Designing a small helical binder for the Obg domain

How does a small protein grip a surface where greasy side chains lie among charges and exposed backbone? Covering the greasy parts is usually favorable, but polar groups that lose their water need new partners. That is the problem at this site, built from strands and loops, on the Obg domain of the GTPase Obg from Novosphingobium aromaticivorans. All structures and binding effects described here are computed, and none has been measured.

Target sequence: MHFLDQAKIFIRSGQGGPGAVSFRREKYVEYGGPDGGDGGKGGDIIFEAVTGLNTLIDFRYAQHFKAQRGHGGAGKNRTGAGGNDLVIKVPVGTQVLDDDRETVLLDLTEAGQREILLRGGDGGRGNASYKTSTNRAPRQHGPGWPGEEMYVWLRLKLL

Starting binder: QETLEELIKKREEKLDIAKGLLYDLSELNPESFKKYLKIYFKILIRARSGKGKNDIKFTKKQIKKLEKIIEKVIKIIEEEEKKQ

This is the structural model for those sequences.
């Protein structure tokens, strides 16, 4: 069996989805009120310790992990769906280190242990959220907050 | 001397301030936004780690880093607003 006890990977949580620019269609009104909903939250990056793995060899072949972006908002004040989380499965006994190889961010010691390392970005505000008494038909929207990203080292502790 | 709980609360307040300033910076100076966002995220991720939860000296260092980011971002925002 080929054994690997350290690997460097890139991880990125999902960006928030964009807010919508939308207006209600109302009879006899040139401009309907704003009804664009917010974007959804991006997906998280989660590490899960599992018993079916005893080496980091898979991370030689997959080194970039990006969770799904949140979906865009819609009209009728509908919030976009959240992006799917990305679960990265590692052997029990795996540490997740900052790119300095010294700072331990997570220590996964028990089977089934799940830890969120990167949180997905907030969804962008839809144009309905920008309405004010002086701007009753806003065309502004937010693009969604960026996902968190970093390189980490995975280190498998044995005996 | 401040307790760990007081320091954690102070750090959360500084994180909130920095986030708001970064929102403002994102439209004014996208390149500076990208730079300081990365530094902000590193602080935020480490704050959620073991040392960030239970180490007074580490938490004090994070607060100082946040204060420096806040000062630098405010200066950049003010410089961009002068161009108006």
């Amino acid at each position: 069996m080929h054994f690997l006890d350290q690997a460097k990977i890139f991880i990125r949580s999902g960006q928030g989805g964009p807010g919508a620019v939308s207006f209600r269609r109302e009879k006899y009104v040139e401009y309907g009120g704003p009804d664009g909903g917010d974007g959804g939250k991006g997906g998280d990056i989660i590490f899960e310790a599992v018993t079916g793995l005893n080496t980091l060899i898979d991370f030689r072949y997959a080194q970039h992990f990006k969770a799904q972006r949140g979906h865009g908002g819609a009209g009728k004040n509908r919030t976009g769906a959240g992006g799917n989380d990305l679960v990265i499965k590692v052997p029990v006994g795996t540490q997740v280190l900052d790119d300095d190889r010294e700072t331990v961010l997570l220590d996964l010691t028990e089977a089934g242990q799940r830890e969120i390392l990167l949180r997905g970005g907030d969804g962008g505000r839809g144009n309905a959220s920008y309405k004010t008494s002086t701007n009753r038909a806003p065309r502004q929207h937010g693009p969604g907050w960026p996902g968190e990203e970093m390189y980490v080292w995975l280190r498998l502790k044995l005996l | 001397q401040e307790t760990l709980e007081e320091l954690i609360k102070k750090r959360e307040e500084k994180l909130d301030i920095a986030k708001g300033l970064l929102y403002d910076l994102s439209e004014l100076n996208p390149e500076s936004f990208k730079k300081y966002l990365k530094i902000y995220f590193k602080i935020l991720i480490r704050a959620r780690s073991g040392k960030g939860k239970n180490d007074i000296k580490f938490t004090k260092k994070q607060i100082k880093k946040l204060e420096k980011i806040i000062e630098k971002v405010i200066k950049i925002i003010e410089e961009e607003e002068k161009k108006q």

The 84-residue minibinder meets the target with two helices. Its first helix lies against target Trp145, while its second runs from that same loop to the strands carrying target Leu105 and Leu118. Each mutant is made from the best design so far.

What does L37H/R48M do? On the second helix, Leu37 rests against target Trp145 and Pro146. Arg48 forms a salt bridge with target Glu148, hydrogen-bonds to the Leu117 backbone and lies against Arg119.

Prediction: The mutant is a much poorer predicted binder, with no reliable placement on the target. It changes both a nonpolar contact and a charged one, so either replacement could be responsible.

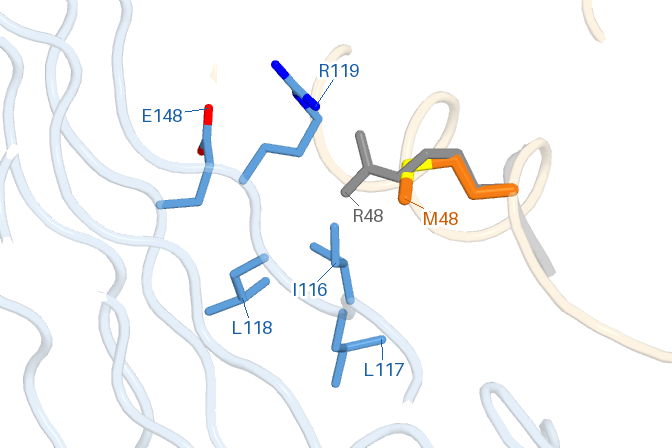
R48M near target Leu117, Arg119 and Glu148, with the old side chain gray, the new one orange and target residues blue. These views use one predicted model apiece and draw its polar contacts as dashes; only those that persist from model to model count as bonds in the text.

What about K42A/R48K? Lys42, also on the second helix, only grazes target Asp98, while Arg48 pairs with target Glu148.

Prediction: This pair is computed to be strongly unfavorable, and no clear binding mode emerges. Lysine keeps the charge but lacks arginine's broad hydrogen-bonding group, which may matter, although K42A could contribute.

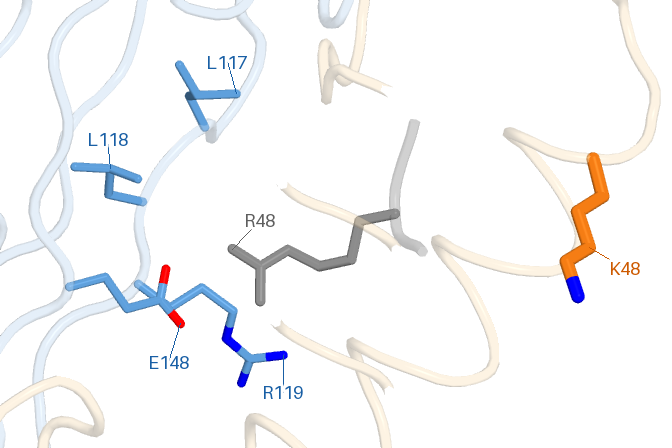
R48K laid onto the earlier design's pose, beside target Leu117, Arg119 and Glu148.

How does I17E fare? Ile17, on the first helix, has no lasting contact with the target.

Prediction: The mutant is predicted to bind more tightly and becomes the best design so far. Glu17 makes no lasting contact either, so the interface does not explain the gain.

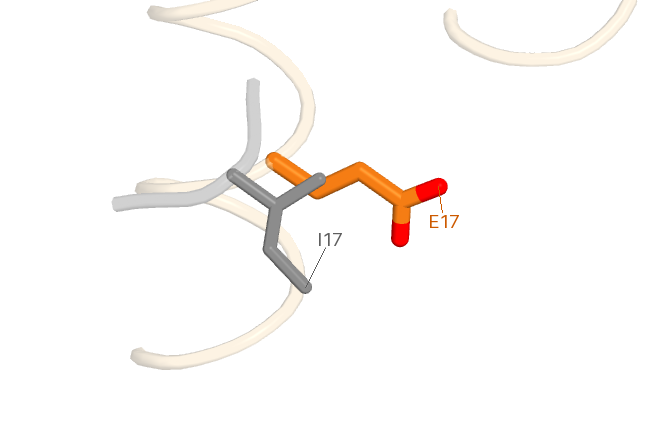
I17E, with no target residue close enough to be drawn.

What happens with F41M/S49M? On the second helix, Phe41 covers target Gly147 and Glu148, and Ser49 touches target Leu105.

Prediction: The result is a poorer predicted binder and is set aside. Met41 contacts target Trp145 and Glu148, and Met49 reaches Leu106 and Leu117. A flexible chain may cover the glycine less well than a flat ring, but the two effects are not separated.

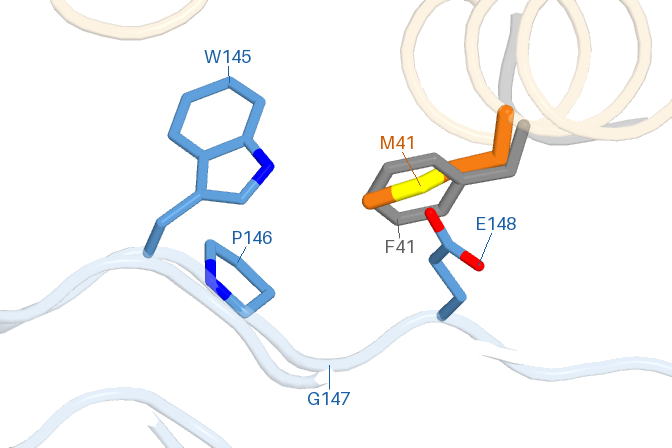
F41M beside target Trp145, Pro146, Gly147 and Glu148.

What does R48S do alone? Arg48 links target Glu148 and the Leu117 backbone, while sitting close to the like charge of target Arg119.

Prediction: This mutant is predicted to bind far more weakly, and its position on the target is uncertain. Serine is probably too short to reach either partner, and it offers no charge. Arg48 stays.

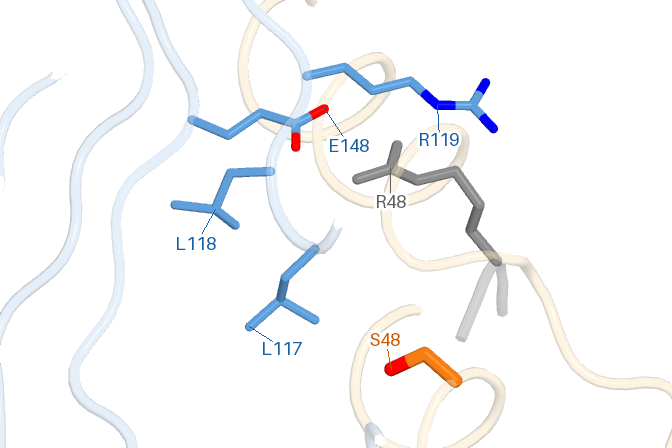
R48S laid onto the earlier design's pose, near target Leu117, Arg119 and Glu148.

How does I45H/S49Y compare? Ile45, on the second helix, nestles against target Leu118, Glu148 and Met150, and Ser49 meets target Leu105.

Prediction: The combination is computed to be unfavorable. His45 keeps the same neighbors and hydrogen-bonds to target Glu148. Tyr49 bonds to the backbone of target Ile116 and Leu117, while binder Arg48 loses its bond to Leu117. That loss, or a polar ring in a greasy spot, may outweigh the new bonds.

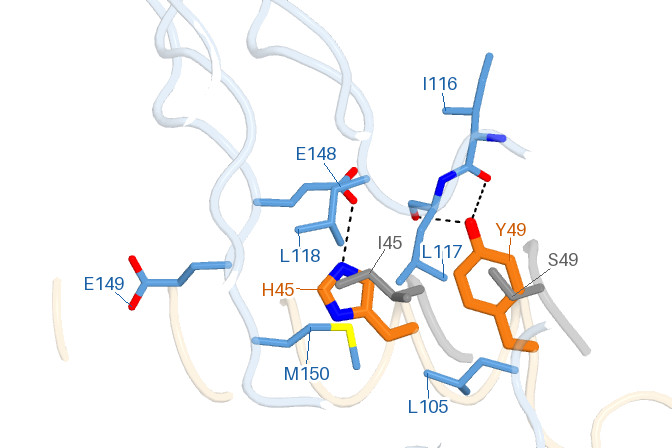
I45H/S49Y among target Leu105, Ile116, Leu117, Leu118, Glu148 and Met150.

And S49H by itself? The small Ser49 side chain touches only target Leu105.

Prediction: Predicted binding is essentially unchanged, so serine is retained. His49 contacts target Leu105, Leu106 and Leu117 and bonds to the Ile116 backbone. Lys51, in a binder loop, gains a backbone hydrogen bond with target Val104. The cost of stripping water from these groups may cancel the benefit.

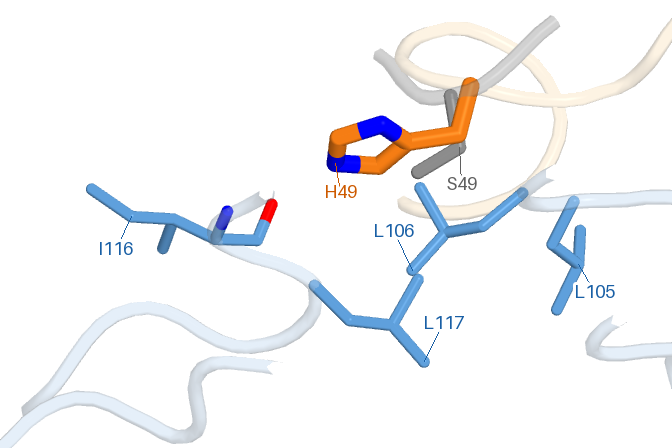
S49H beside target Leu105, Leu106, Ile116 and Leu117.

What follows from R46L? Arg46, on the second helix, forms salt bridges with target Asp98 and Asp100.

Prediction: The replacement is computed to be about neutral and is not kept. Leu46 merely brushes target Asp98, Thr103 and Leu105. Binder Lys42 takes up a salt bridge with Asp98, which may compensate.

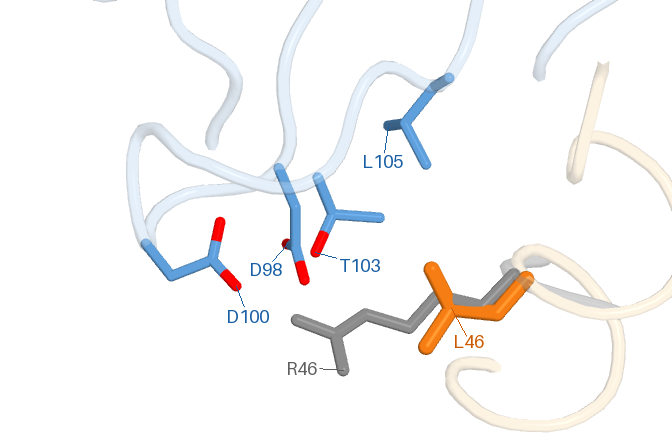
R46L near target Asp98, Asp100, Thr103 and Leu105.

What does Y23V/S26R do on the first helix? Tyr23 leans on target Trp145, and Ser26 has no regular partner.

Prediction: This is a better predicted binder, and both replacements are carried forward. Val23 still touches target Trp145, while Arg26 lies along Pro143 and Pro146 and hydrogen-bonds to the Gly144 backbone. The added hold on this loop plausibly helps, though neither replacement is tested alone.

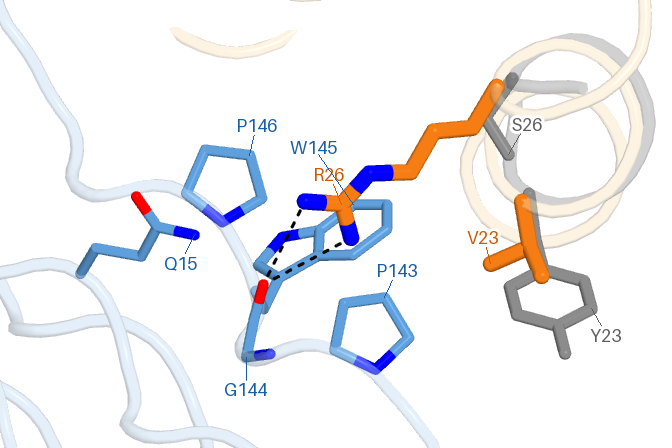
Y23V/S26R beside target Pro143, Gly144, Trp145 and Pro146.

How about K19V/R26H? On the first helix, Lys19 rests on target Trp145, and Arg26 contacts target Pro143, Gly144 and Pro146.

Prediction: The mutant is predicted to bind much more weakly, with no dependable arrangement of the complex. Both new side chains are shorter and largely uncharged, so lost reach or charge at either position could be the cause.

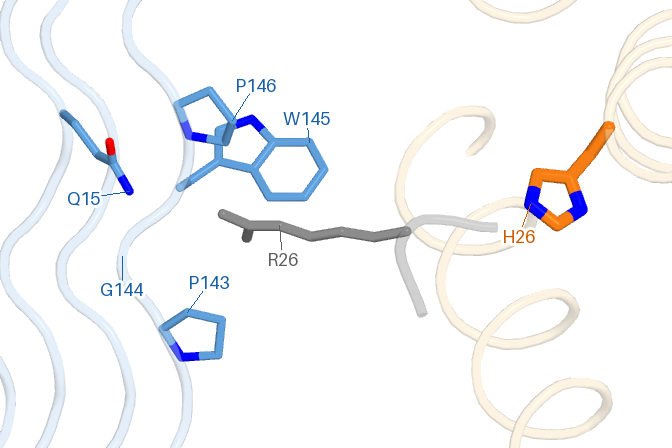
R26H laid onto the earlier design's pose, near target Pro143, Gly144, Trp145 and Pro146.

What comes of P30K/S49H? Pro30, early in the second helix, makes no persistent target contact, and Ser49 still touches target Leu105.

Prediction: The pair is computed to be favorable and joins the best design so far. His49 contacts target Leu105 and Leu117 and bonds to the backbone of Ile116 and Leu117, while Lys30 finds no steady partner. S49H was neutral in an earlier background, so the gain could come from Lys30 or from the combination of replacements now present.

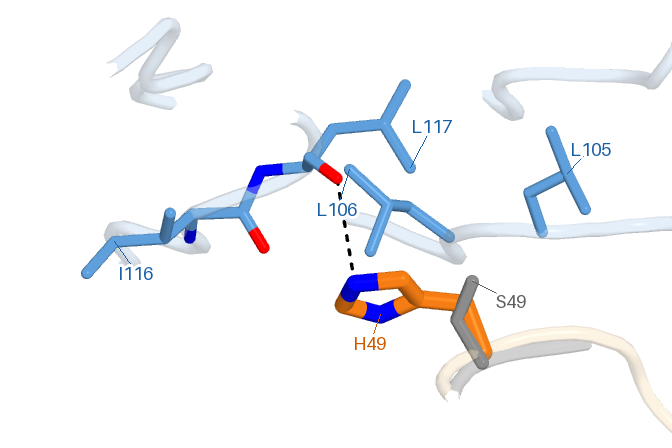
S49H with target Leu105, Leu106, Ile116 and Leu117.

What is the effect of R46K/R48E? Arg46 now hydrogen-bonds to target Thr103, and Arg48 engages target Leu117 and Glu148 beside Arg119.

Prediction: This mutant is predicted to bind more weakly and is dropped. Lys46 forms salt bridges with target Asp98 and Asp100. Glu48 pairs with target Arg119 but gives up Leu117 and Glu148. That new pairing may be why the penalty is smaller than for R48S.

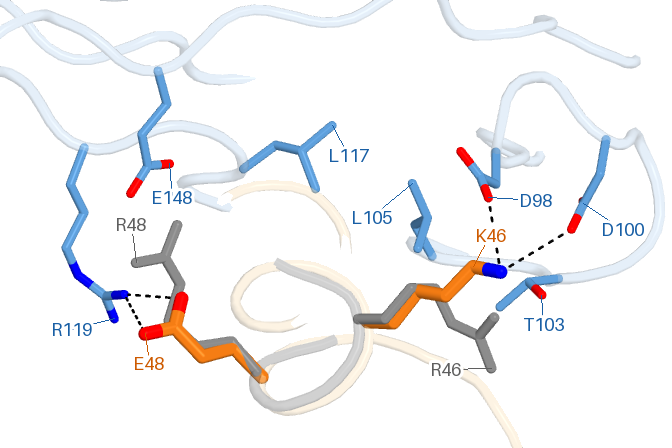
R46K/R48E near target Asp98, Asp100, Thr103, Leu117, Arg119 and Glu148.

What if V23F/F33V moves an aromatic ring between helices? Val23 touches target Trp145, and Phe33, on the second helix, sits against target Trp145 and Pro146.

Prediction: The exchange gives a much poorer predicted binder. Phe23 contacts target Pro143, Trp145 and Pro146, but Val33 loses steady contact. Binder Ile45 also parts from target Glu148, and binder Lys51 from target Val104. A ring at position 23 apparently cannot stand in for one at 33.

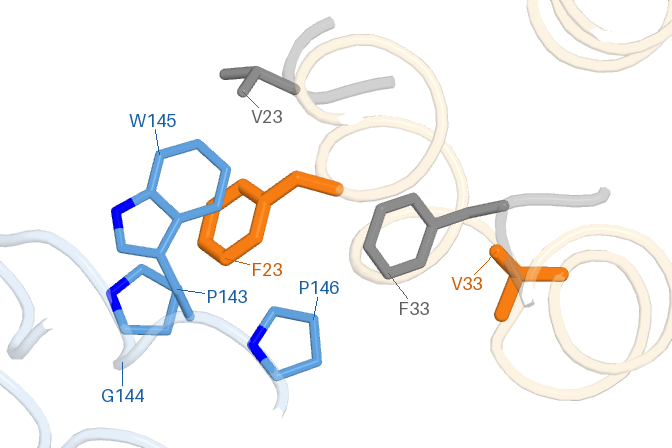
V23F/F33V beside target Pro143, Gly144, Trp145 and Pro146.

Where does F33L/F41Q lead? Phe33 lies on target Trp145 and Pro146, and Phe41 on target Gly147 and Glu148.

Prediction: These replacements are computed to be highly unfavorable. Leu33 makes no lasting contact, Gln41 touches only target Glu148, and the binder shifts. New salt bridges form elsewhere, but binder Lys19 and Val23 leave target Trp145, and binder Arg26 leaves Pro143. One or both rings probably help seat the helices.

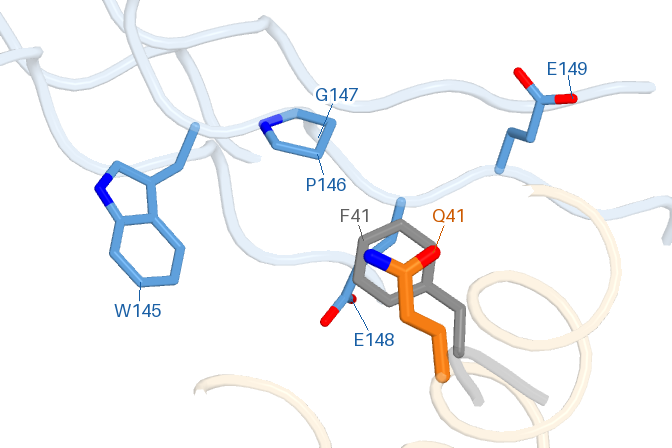
F41Q near target Trp145, Pro146, Gly147 and Glu148.

How does V23I/R48Y fare? Val23 contacts target Trp145, while Arg48 links target Leu117 and Glu148.

Prediction: The mutant is predicted to bind far more weakly and cannot be placed with confidence. Tyrosine cannot form a salt bridge, a likely cause given R48S, although V23I may share the responsibility.

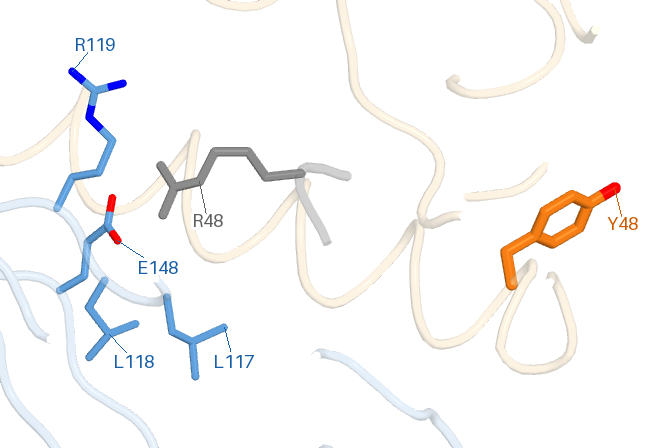
R48Y laid onto the earlier design's pose, beside target Leu117, Arg119 and Glu148.

The best design overall carries I17E/Y23V/S26R/P30K/S49H. It is a far better predicted binder than the start, with a confidently modelled interface.

Final binder: QETLEELIKKREEKLDEAKGLLVDLRELNKESFKKYLKIYFKILIRARHGKGKNDIKFTKKQIKKLEKIIEKVIKIIEEEEKKQ

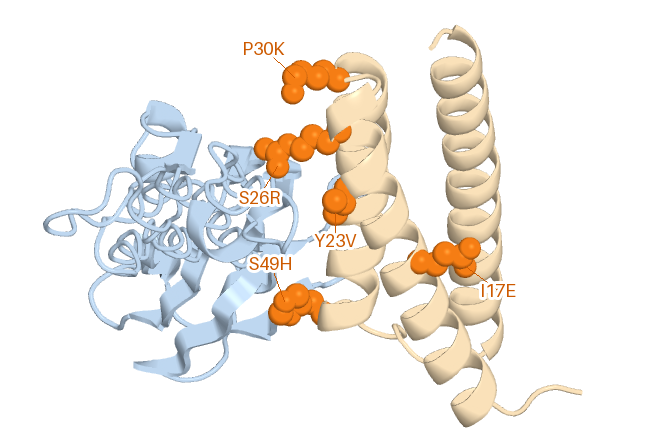
The final complex, with the target pale blue, the binder pale orange and side chains that differ from the start as orange spheres.

The predictions favor a binder that covers the target loop around Trp145 and hydrogen-bonds to exposed backbone. On the binder, Lys19, Val23, Phe33, Leu37 and Phe41 supply the cover, with aromatic rings favored at 33 and 41, and nonpolar Ile45 meets target Leu118 and Met150. Arg48 has the clearest individual support, joining target Glu148 to the Leu117 backbone. Binder Arg26, His49 and Lys51 add further bonds to the target backbone, while position 46 tolerates leucine. Glu17 and Lys30 belong to the favored design without an evident contact role.

The predictions argue against replacing Arg48 and, on the evidence of paired replacements, against removing the two rings, shortening Lys19 and Arg26, or making position 45 polar. Extra hydrogen bonds and salt bridges do not by themselves ensure tighter predicted binding.